# Mutating a nanobody against a 4'-phosphopantetheinyl transferase domain protein

The target was a 4'-phosphopantetheinyl transferase domain-containing protein from Sphingomonadaceae.

Target sequence: MHAPVWHTGALPRRFAVGDAPFAWVVRLDDPIVETMARQAPLRSSDLADLASRPQAGMRSLRRQLTKVLIALASGAHPDSISIERLPAGALRVTAPEGWHVSVAGHWPHAAIAIARCPLGVDIEPIGALPPPPDALTIGERHQLRHGTAQDALRRWTAKEAHAKAWGVAAQIDPAHIHTCVSGNQLTAMSREGRTLCDLANLGGLLAALARPVWCGRSNT

Starting nanobody, numbered sequentially along the chain: QVQLQESGGGLVQPGGSLRLSCAASGLTFDIRFMSWYRQAPGKERELVATTNSDGGSTQYADSVKGRFTISRDNAKNTVSLQMNSLKPEDTAVYYCNLMGLDSGILLTYWGQGTQVTVSS

Backbone model:
Amino acid sequence: MHAPVWHTGALPRRFAVGDAPFAWVVRLDDPIVETMARQAPLRSSDLADLASRPQAGMRSLRRQLTKVLIALASGAHPDSISIERLPAGALRVTAPEGWHVSVAGHWPHAAIAIARCPLGVDIEPIGALPPPPDALTIGERHQLRHGTAQDALRRWTAKEAHAKAWGVAAQIDPAHIHTCVSGNQLTAMSREGRTLCDLANLGGLLAALARPVWCGRSNT
Amino acid sequence: QVQLQESGGGLVQPGGSLRLSCAASGLTFDIRFMSWYRQAPGKERELVATTNSDGGSTQYADSVKGRFTISRDNAKNTVSLQMNSLKPEDTAVYYCNLMGLDSGILLTYWGQGTQVTVSS
Repeated sequence: MHAPVWHTGALPRRFAVGDAPFAWVVRLDDPIVETMARQAPLRSSDLADLASRPQAGMRSLRRQLTKVLIALASGAHPDSISIERLPAGALRVTAPEGWHVSVAGHWPHAAIAIARCPLGVDIEPIGALPPPPDALTIGERHQLRHGTAQDALRRWTAKEAHAKAWGVAAQIDPAHIHTCVSGNQLTAMSREGRTLCDLANLGGLLAALARPVWCGRSNT
Repeated sequence: QVQLQESGGGLVQPGGSLRLSCAASGLTFDIRFMSWYRQAPGKERELVATTNSDGGSTQYADSVKGRFTISRDNAKNTVSLQMNSLKPEDTAVYYCNLMGLDSGILLTYWGQGTQVTVSS
């Protein structure tokens, strides 16, 4: 399973998505973002979905950039990209088929991650308050008894990404997601399954990307 | 400076054929999508056909599938639209459109349009 490609700012000239997930972190207040967003129209279904959510302006830009990213990765024209929100709150790419997306926001930043298999992404300011202890499992609290606030925030960010990867973020109790560090690997587990969690520090942001452990598995 | 020149429009009988061509010049970046749009009087502009830069994806509006074929000649930076079995409802101004990444920013360029009229 290849590590995610983390990218900030303007997209690379030879943009392509291989076996690894691609995660794009941008500032939504950058004027370049609006120029790119105009290339992918919002449809009436997008507008209806976004009108029901806080910060509709930010979410509109992020939706448009999501369509741009999928178009460039898939080769499908931006006008042909369709995204719906499932009842549990997860996004699903309905055209083109075979693409998965997860988004996160912390104004002015957004993260948009895409892959050929399910995934979840979350971002937090590196200095954000750690989660309360009751959001951690007993085992996590034990592992962290000599840890820092940053260690707890890493577990929290991974739990949020894990919940998004399974499409249950609006419904699951974080205390029912167990994270474990073994060597350089962070995994998360709940009744839905196990994810491999990849973390990155991106200029004052802590980012986490979670994938089911079966994602990107080679048959060789 | 990017310039798009469309050609091949005109008047044709129902059931006839036309071939539109669009030549691009002044390109300083890789094109990601080459497309044809059309706009009939009183209607919004619609995507008719699109192809990506490596030929791996080609898409058509439902109303033209099986009748229209988009093709690209990378050596000449041209895109063509072969339009067969033309119907009166295909009457529109047809526009060539290019999208590409210029310094990591997705930009679009439009031609001036060429009229296609299908009339019995």

All structures and effects below came from computer modelling, so they are plausible predictions that have not been verified by measurement.

## Round 1: Arg32Tyr and Gln59Tyr

The binder's Arg32, in CDR1, lay against target Leu72, and Gln59, in CDR2, hydrogen-bonded to target Ser80. With tyrosine at both positions, the nanobody was predicted to bind far more weakly, and the starting design remained the incumbent.

The model could not place the variant reliably. Rigid rings may have fitted poorly where flexible polar side chains had been, but either mutation could have been responsible.

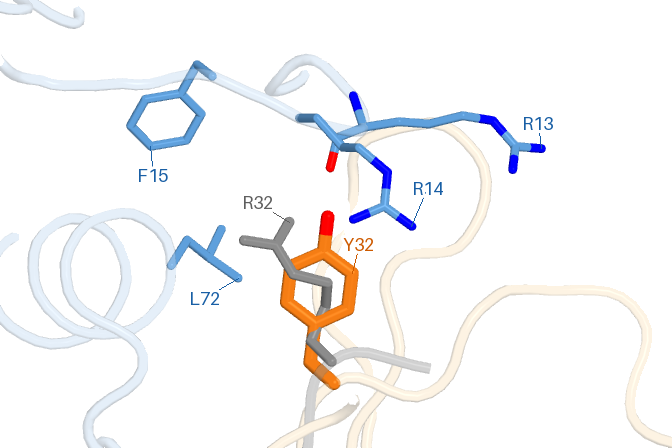
Arg32Tyr near target Arg13, Arg14, Phe15 and Leu72, with the old side chain in gray, the new one in orange and target residues in blue. Only one of the repeated predictions is pictured each time, with dashes for its possible hydrogen bonds; the discussion ignores those that don't recur across predictions.

## Round 2: Phe33Ile and Gly104Asp

Phe33, in CDR1, nestled against target Ala71 and the stretch from Gly75 to Pro78. Gly104, in CDR3, made a backbone-to-backbone hydrogen bond with target Leu11. Together, these mutations were expected to hurt badly.

No dependable binding arrangement emerged. Isoleucine lacks the broad face of an aromatic ring, and aspartate adds bulk and charge where two backbones meet, so both were plausible culprits.

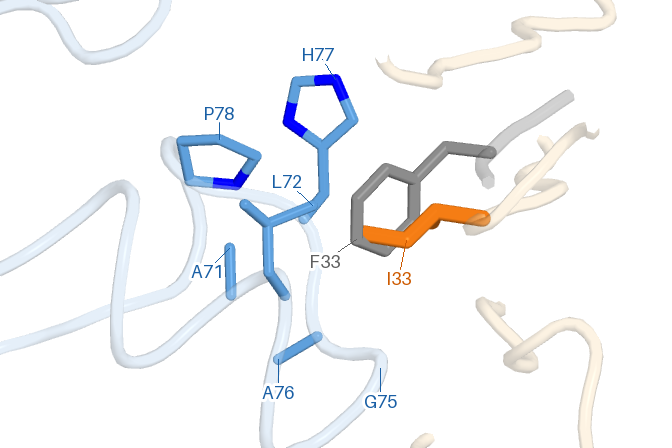
Phe33Ile beside target Ala71, Leu72 and Gly75 through Pro78.

## Round 3: Phe33Leu and Leu107Val

This round put leucine in place of the Phe33 ring and shortened CDR3's Leu107, which only grazed target Thr35 and Gln39. The result was a much poorer predicted binder.

Its position on the target was uncertain. Leucine may have been too small to replace the ring, although this pair alone could not separate the two effects.

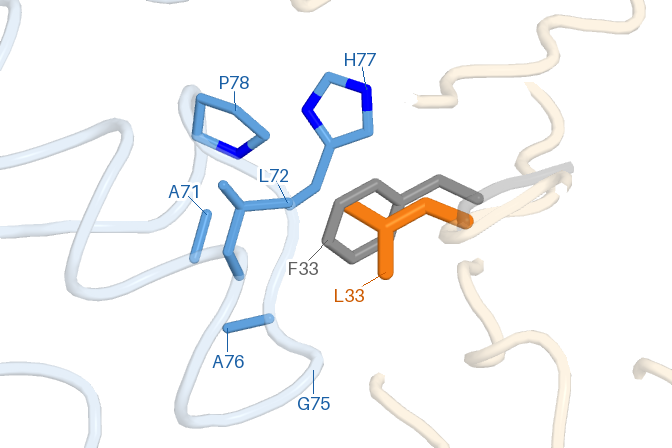
Phe33Leu beside target Ala71, Leu72 and Gly75 through Pro78.

## Round 4: Ser35Met and Leu107Phe

Ser35, in CDR1, hydrogen-bonded to target His77, while Leu107 sat at the edge of the target's Thr35 and Gln39. The modelled interaction got weaker.

Met35 rested against His77 without the hydrogen bond, and Phe107 leaned on target Thr35. Other contacts appeared, including a salt bridge from binder Asp30 to target Arg14. The added contact may not have repaid the lost polar bond, though neither mutation was tested alone.

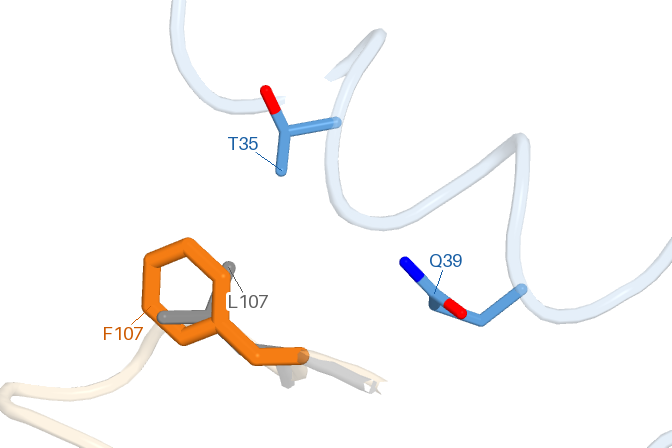
Leu107Phe next to target Thr35 and Gln39.

## Round 5: Leu107Val

Here the only mutation was the shortening of Leu107, with its light contact to target Thr35 and Gln39. It was predicted to improve binding, and the variant became the incumbent.

Val107 still only brushed those residues. Binder Leu101 gained contact with target Arg13, while Met99 lost contact with target His77. Valine may have helped CDR3 settle, but the contacts gave no clear explanation. The result also pointed to Phe33Leu as the problem in round 3.

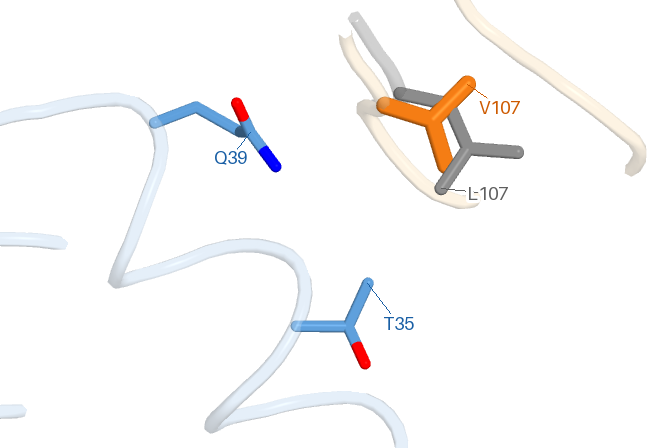
Leu107Val next to target Thr35 and Gln39.

## Round 6: Leu101Val and Leu106Ile

In CDR3, Leu101 lay against target Arg13 and Leu72. Leu106 contacted target Val68 and Gln39, with a backbone hydrogen bond to the latter. Swapping both was predicted to impair binding severely.

The model found no convincing complex. Valine and isoleucine both branch close to the backbone, so one or both may have kept the greasy character while losing the fit.

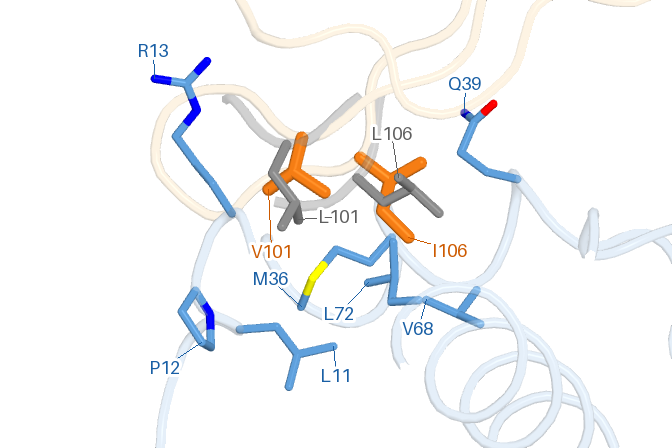
Leu106Ile and Leu101Val among target Leu11, Pro12, Arg13, Met36, Gln39, Val68 and Leu72.

## Round 7: Leu106Tyr

Leu106, seated against the target's helical residues Gln39 and Val68, became tyrosine. This single mutation made for a far poorer predicted binder.

Again the nanobody could not be positioned with confidence. A long ring with a polar tip probably did not fit the space that leucine had occupied.

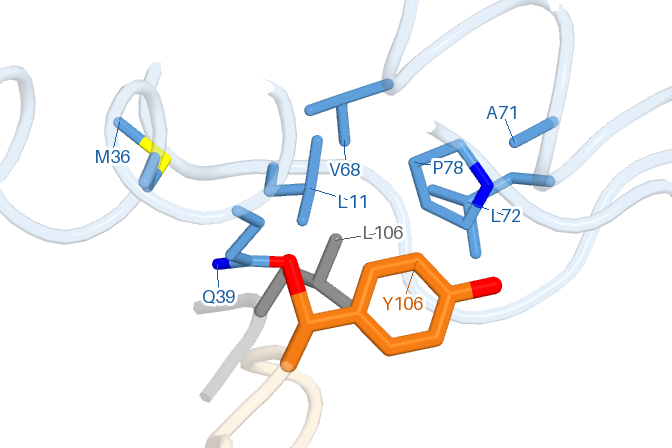
Leu106Tyr among target Leu11, Met36, Gln39, Val68, Ala71, Leu72 and Pro78.

## Round 8: Asp30Ser and Leu106Thr

In the incumbent, CDR1's Asp30 formed a salt bridge with target Arg14, and Leu106 still sat against target Gln39 and Val68. The modelled interaction became much weaker with these mutations.

No trustworthy pose was obtained. Serine removed a charge and threonine removed hydrophobic bulk, so either could have mattered. Taken with rounds 6 and 7, the result suggested that position 106 needed leucine's particular shape.

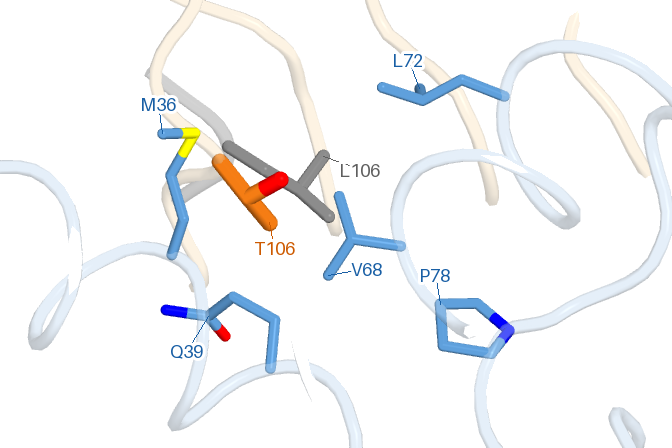
Leu106Thr, with the variant overlaid on the earlier design's pose, near target Met36, Gln39, Val68, Leu72 and Pro78.

## Round 9: Ser53Met and Gly104Ala

Ser53, in CDR2, skimmed target Arg14, and Gly104 supplied the backbone bond to target Leu11. This combination was expected to hurt a great deal.

Met53 found no lasting contact. Ala104 lost the bond and only brushed target Ala10, Leu11 and Met36. As with aspartate in round 2, a side chain here may have obstructed the close backbone approach, though Met53 could have contributed.

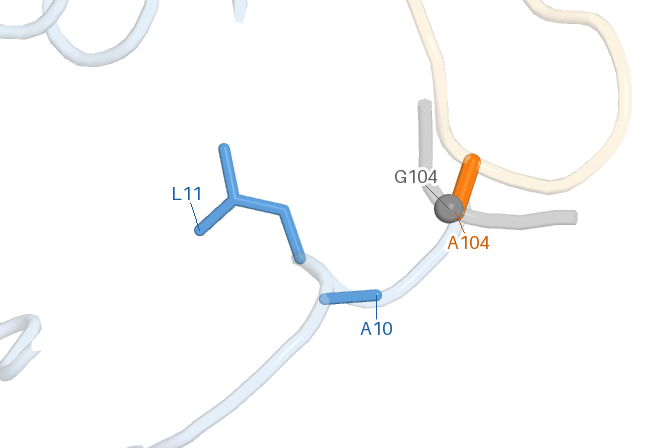
Gly104Ala beside target Ala10 and Leu11.

## Round 10: Ile31Val and Gln59Glu

Ile31, in CDR1, had no consistent target contact, whereas Gln59 hydrogen-bonded to target Ser80. The variant was predicted to bind more tightly and took over as the incumbent.

Val31 also stayed clear of the target, and Glu59 kept the bond. A carboxylate may have been a better acceptor for the serine hydroxyl, but an indirect effect of Val31 was also possible.

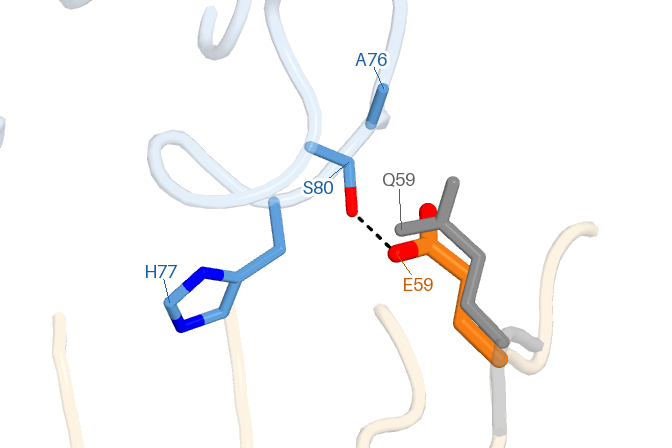
Gln59Glu near target Ala76, His77 and Ser80.

## Round 11: Ser57Tyr

Ser57, in CDR2, made only glancing contact with target Gly75. Tyrosine there was predicted to impair binding, and the incumbent stayed.

Tyr57 covered target Gly75 and Ala76 and hydrogen-bonded to Ser80. These contacts looked favorable and did not explain the outcome.

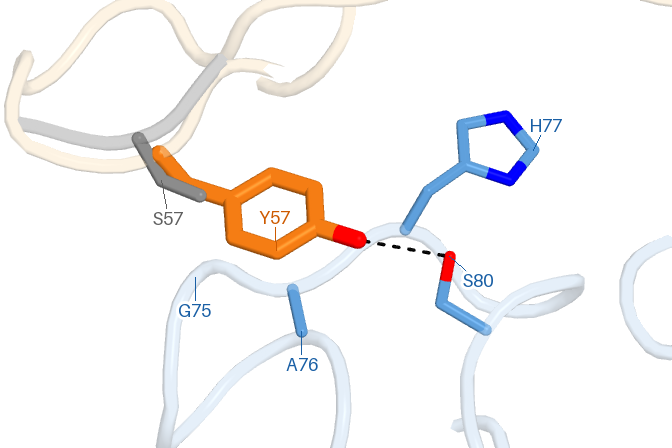
Ser57Tyr beside target Gly75, Ala76, His77 and Ser80.

## Round 12: Thr50Pro and Ser57Phe

Both mutations were in CDR2, where Thr50 rested on target His77 and Ser57 lay at the edge of target Gly75. The pair gave a poorer predicted binder.

Pro50 kept the His77 contact and Phe57 covered target Gly75 and Ala76. Binder Leu47 and Met99 also reached His77, but Glu59 lost its bond to target Ser80. That loss, or backbone strain from proline, may have outweighed the gains.

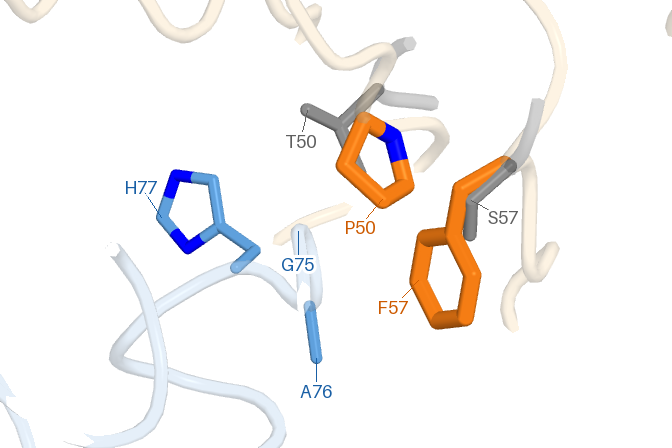
Ser57Phe and Thr50Pro around target Gly75, Ala76 and His77.

## Round 13: Ser57Tyr and Thr108Ser

Tyrosine again replaced Ser57 near target Gly75, now alongside a mutation of CDR3's Thr108, which lay against target Gln39. The modelled interaction got stronger, and both mutations entered the incumbent.

Tyr57 covered target Gly75 and Ala76, this time without bonding to Ser80, and Ser108 hydrogen-bonded to Gln39. Since Thr108Ser was the only difference from round 11, it made the difference in this background, perhaps because losing a methyl group freed the hydroxyl to reach Gln39. Whether Tyr57 added anything remained unknown.

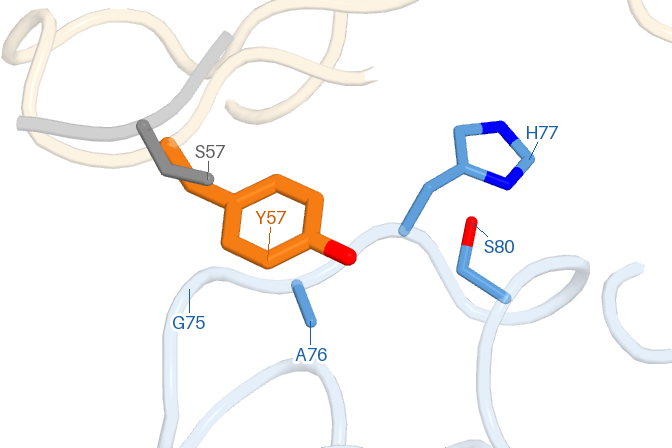
Ser57Tyr beside target Gly75, Ala76, His77 and Ser80.

## Round 14: Ser103Arg

Ser103, in CDR3, only skirted target Ala10. Arginine left predicted binding essentially unchanged and was not carried forward.

Arg103 was just as peripheral, so its long side chain probably pointed into solvent.

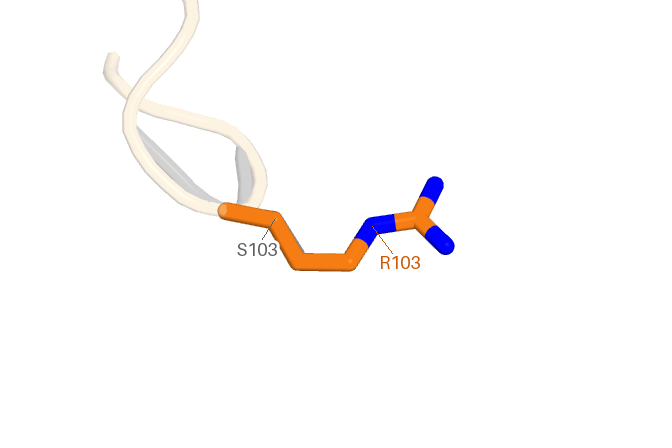
Ser103Arg, with no target residue close enough to be drawn.

## Round 15: Asp30Glu and Arg32Phe

By now, Asp30 only grazed target Arg13. Arg32 lay against target Leu72 and hydrogen-bonded to the backbones of both Arg13 and Leu72. The double mutant was predicted to bind much more weakly.

Glu30 gained a salt bridge to Arg13, and Phe32 contacted Arg13 and Leu72 without the hydrogen bonds. The nanobody shifted, and Phe33 traded target Ala71, Ala76 and His77 for Leu72 and Ser74. Arg32's bonds may have anchored the pose, which would fit round 1, though it was never mutated alone.

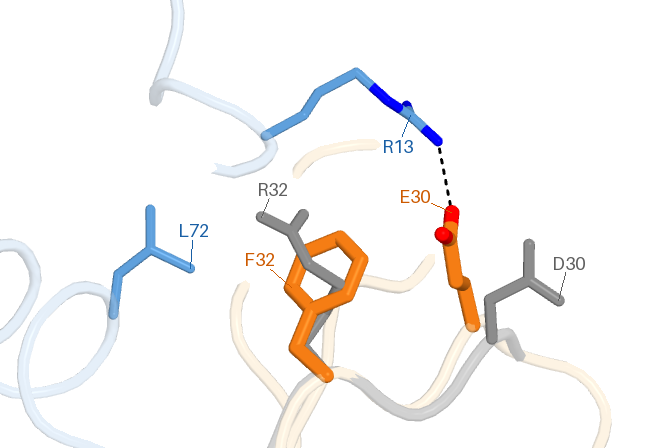
Arg32Phe and Asp30Glu near target Arg13 and Leu72, with the old binder overlaid on the new pose.

## Round 16: Phe33Asn and Ile105Val

Phe33 occupied its patch at target Ala71 and Gly75 to Pro78, while CDR3's Ile105 lay along target Ile32, Thr35 and Met36. These mutations were expected to hurt severely.

The model gave no reliable placement. Both removed hydrophobic surface, and the result matched the earlier rounds in which position 33 lost its ring.

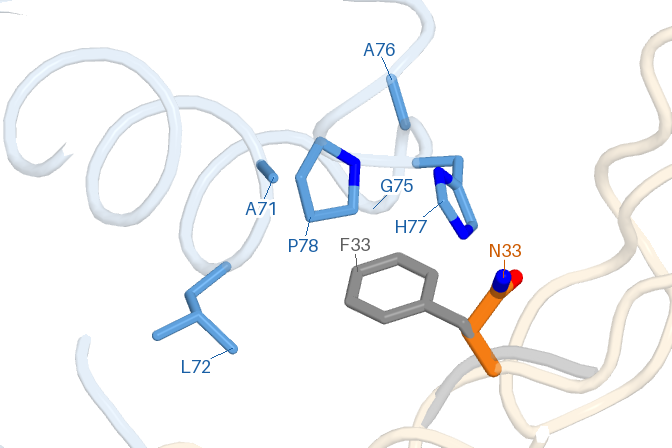
Phe33Asn, with the variant overlaid on the earlier design's pose, near target Ala71, Leu72 and Gly75 through Pro78.

## Round 17: Phe33Tyr and Thr50Asn

This round added a hydroxyl to Phe33 and an amide at position 50, where both old residues touched target His77. The variant was a poorer predicted binder.

Tyr33 kept the ring's contacts and hydrogen-bonded to the target backbone at Ala71, Leu72 and Ala76. Asn50 stayed against His77, and binder Glu59 gained a bond to its backbone. However, binder Ser35 and Asn52 lost their bonds to target His77 and Gly75, and Ile105 left target Met36. The new polar groups may have disrupted a network that already fitted.

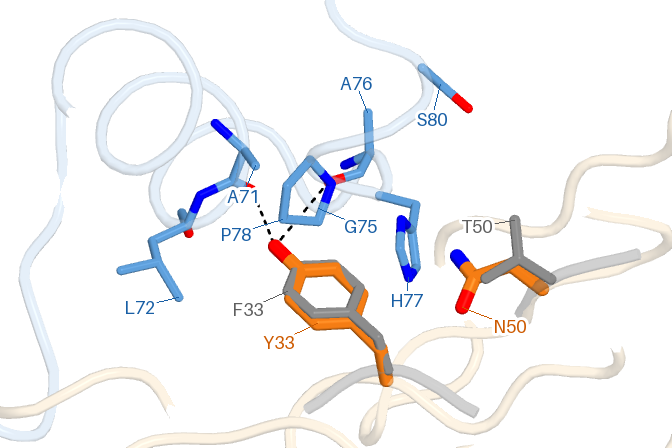
Phe33Tyr and Thr50Asn around target Ala71, Leu72, Gly75 through Pro78, and Ser80.

## Round 18: Thr50His and Asn52Gln

Thr50 rested on target His77, and its CDR2 neighbor Asn52 hydrogen-bonded to the backbone of target Gly75. Enlarging both was predicted to impair binding, so the incumbent stayed.

His50 bonded to the target backbone at Gly75 and His77, while Gln52 touched Gly75 without a hydrogen bond. Phe33 lost target Ala76 and His77 and gained Leu72, suggesting that the larger residues had crowded the ring.

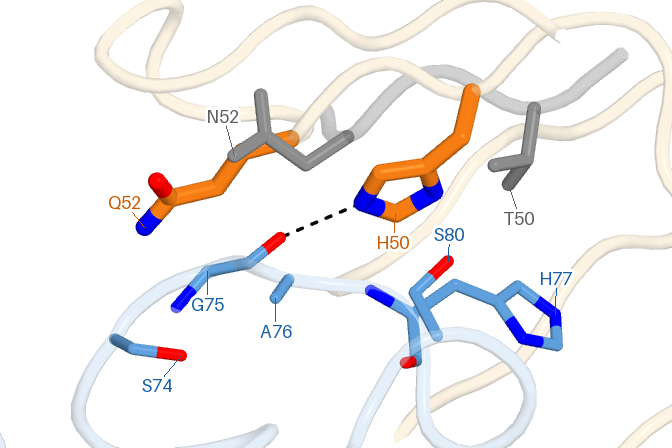
Thr50His and Asn52Gln beside target Ser74 through His77, and Ser80.

## The best design

The round 13 incumbent was the best overall and a far better predicted binder than the start. It carried Ile31Val, Ser57Tyr, Gln59Glu, Leu107Val and Thr108Ser, and its interface was modelled with confidence.

Final sequence: QVQLQESGGGLVQPGGSLRLSCAASGLTFDVRFMSWYRQAPGKERELVATTNSDGGYTEYADSVKGRFTISRDNAKNTVSLQMNSLKPEDTAVYYCNLMGLDSGILVSYWGQGTQVTVSS

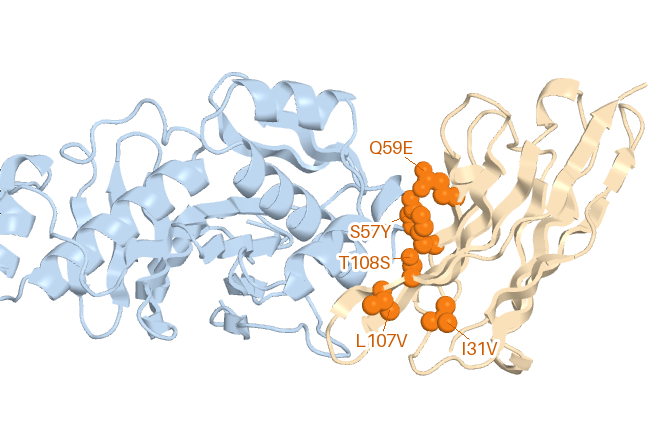
The whole final complex, with the target in pale blue, the binder in pale orange and side chains that differ from the start as orange spheres.

## What this target wants from a binder

The predictions favored phenylalanine at binder position 33, against target Ala71 and Gly75 to Pro78. Around it, they favored polar partners: Arg32 for the backbone of target Arg13 and Leu72, Ser35 for His77, Asn52 for the Gly75 backbone, and Glu59 for Ser80. A compact Thr50 suited the space by target His77, and framework Tyr37, never mutated, bonded to target Asp79.

In CDR3, they favored hydrophobic side chains of the right shape: Leu101 against target Arg13 and Leu72, Ile105 along the helix from Ile32 to Met36, and Leu106 against Met36, Gln39 and Val68. The unmutated Met99 added contact with target Gln39 and Pro78. Glycine suited position 104, beside the backbone of target Leu11. Valine was preferred at 107, and serine at 108 when paired with Tyr57.

The predictions argued against losing the ring at 33, reshaping Leu106, adding a side chain at 104, or putting an aromatic residue at 32, although much of that evidence came from paired mutations. Extra contacts often accompanied weaker predicted binding, and the gains came from variants that left these central residues intact.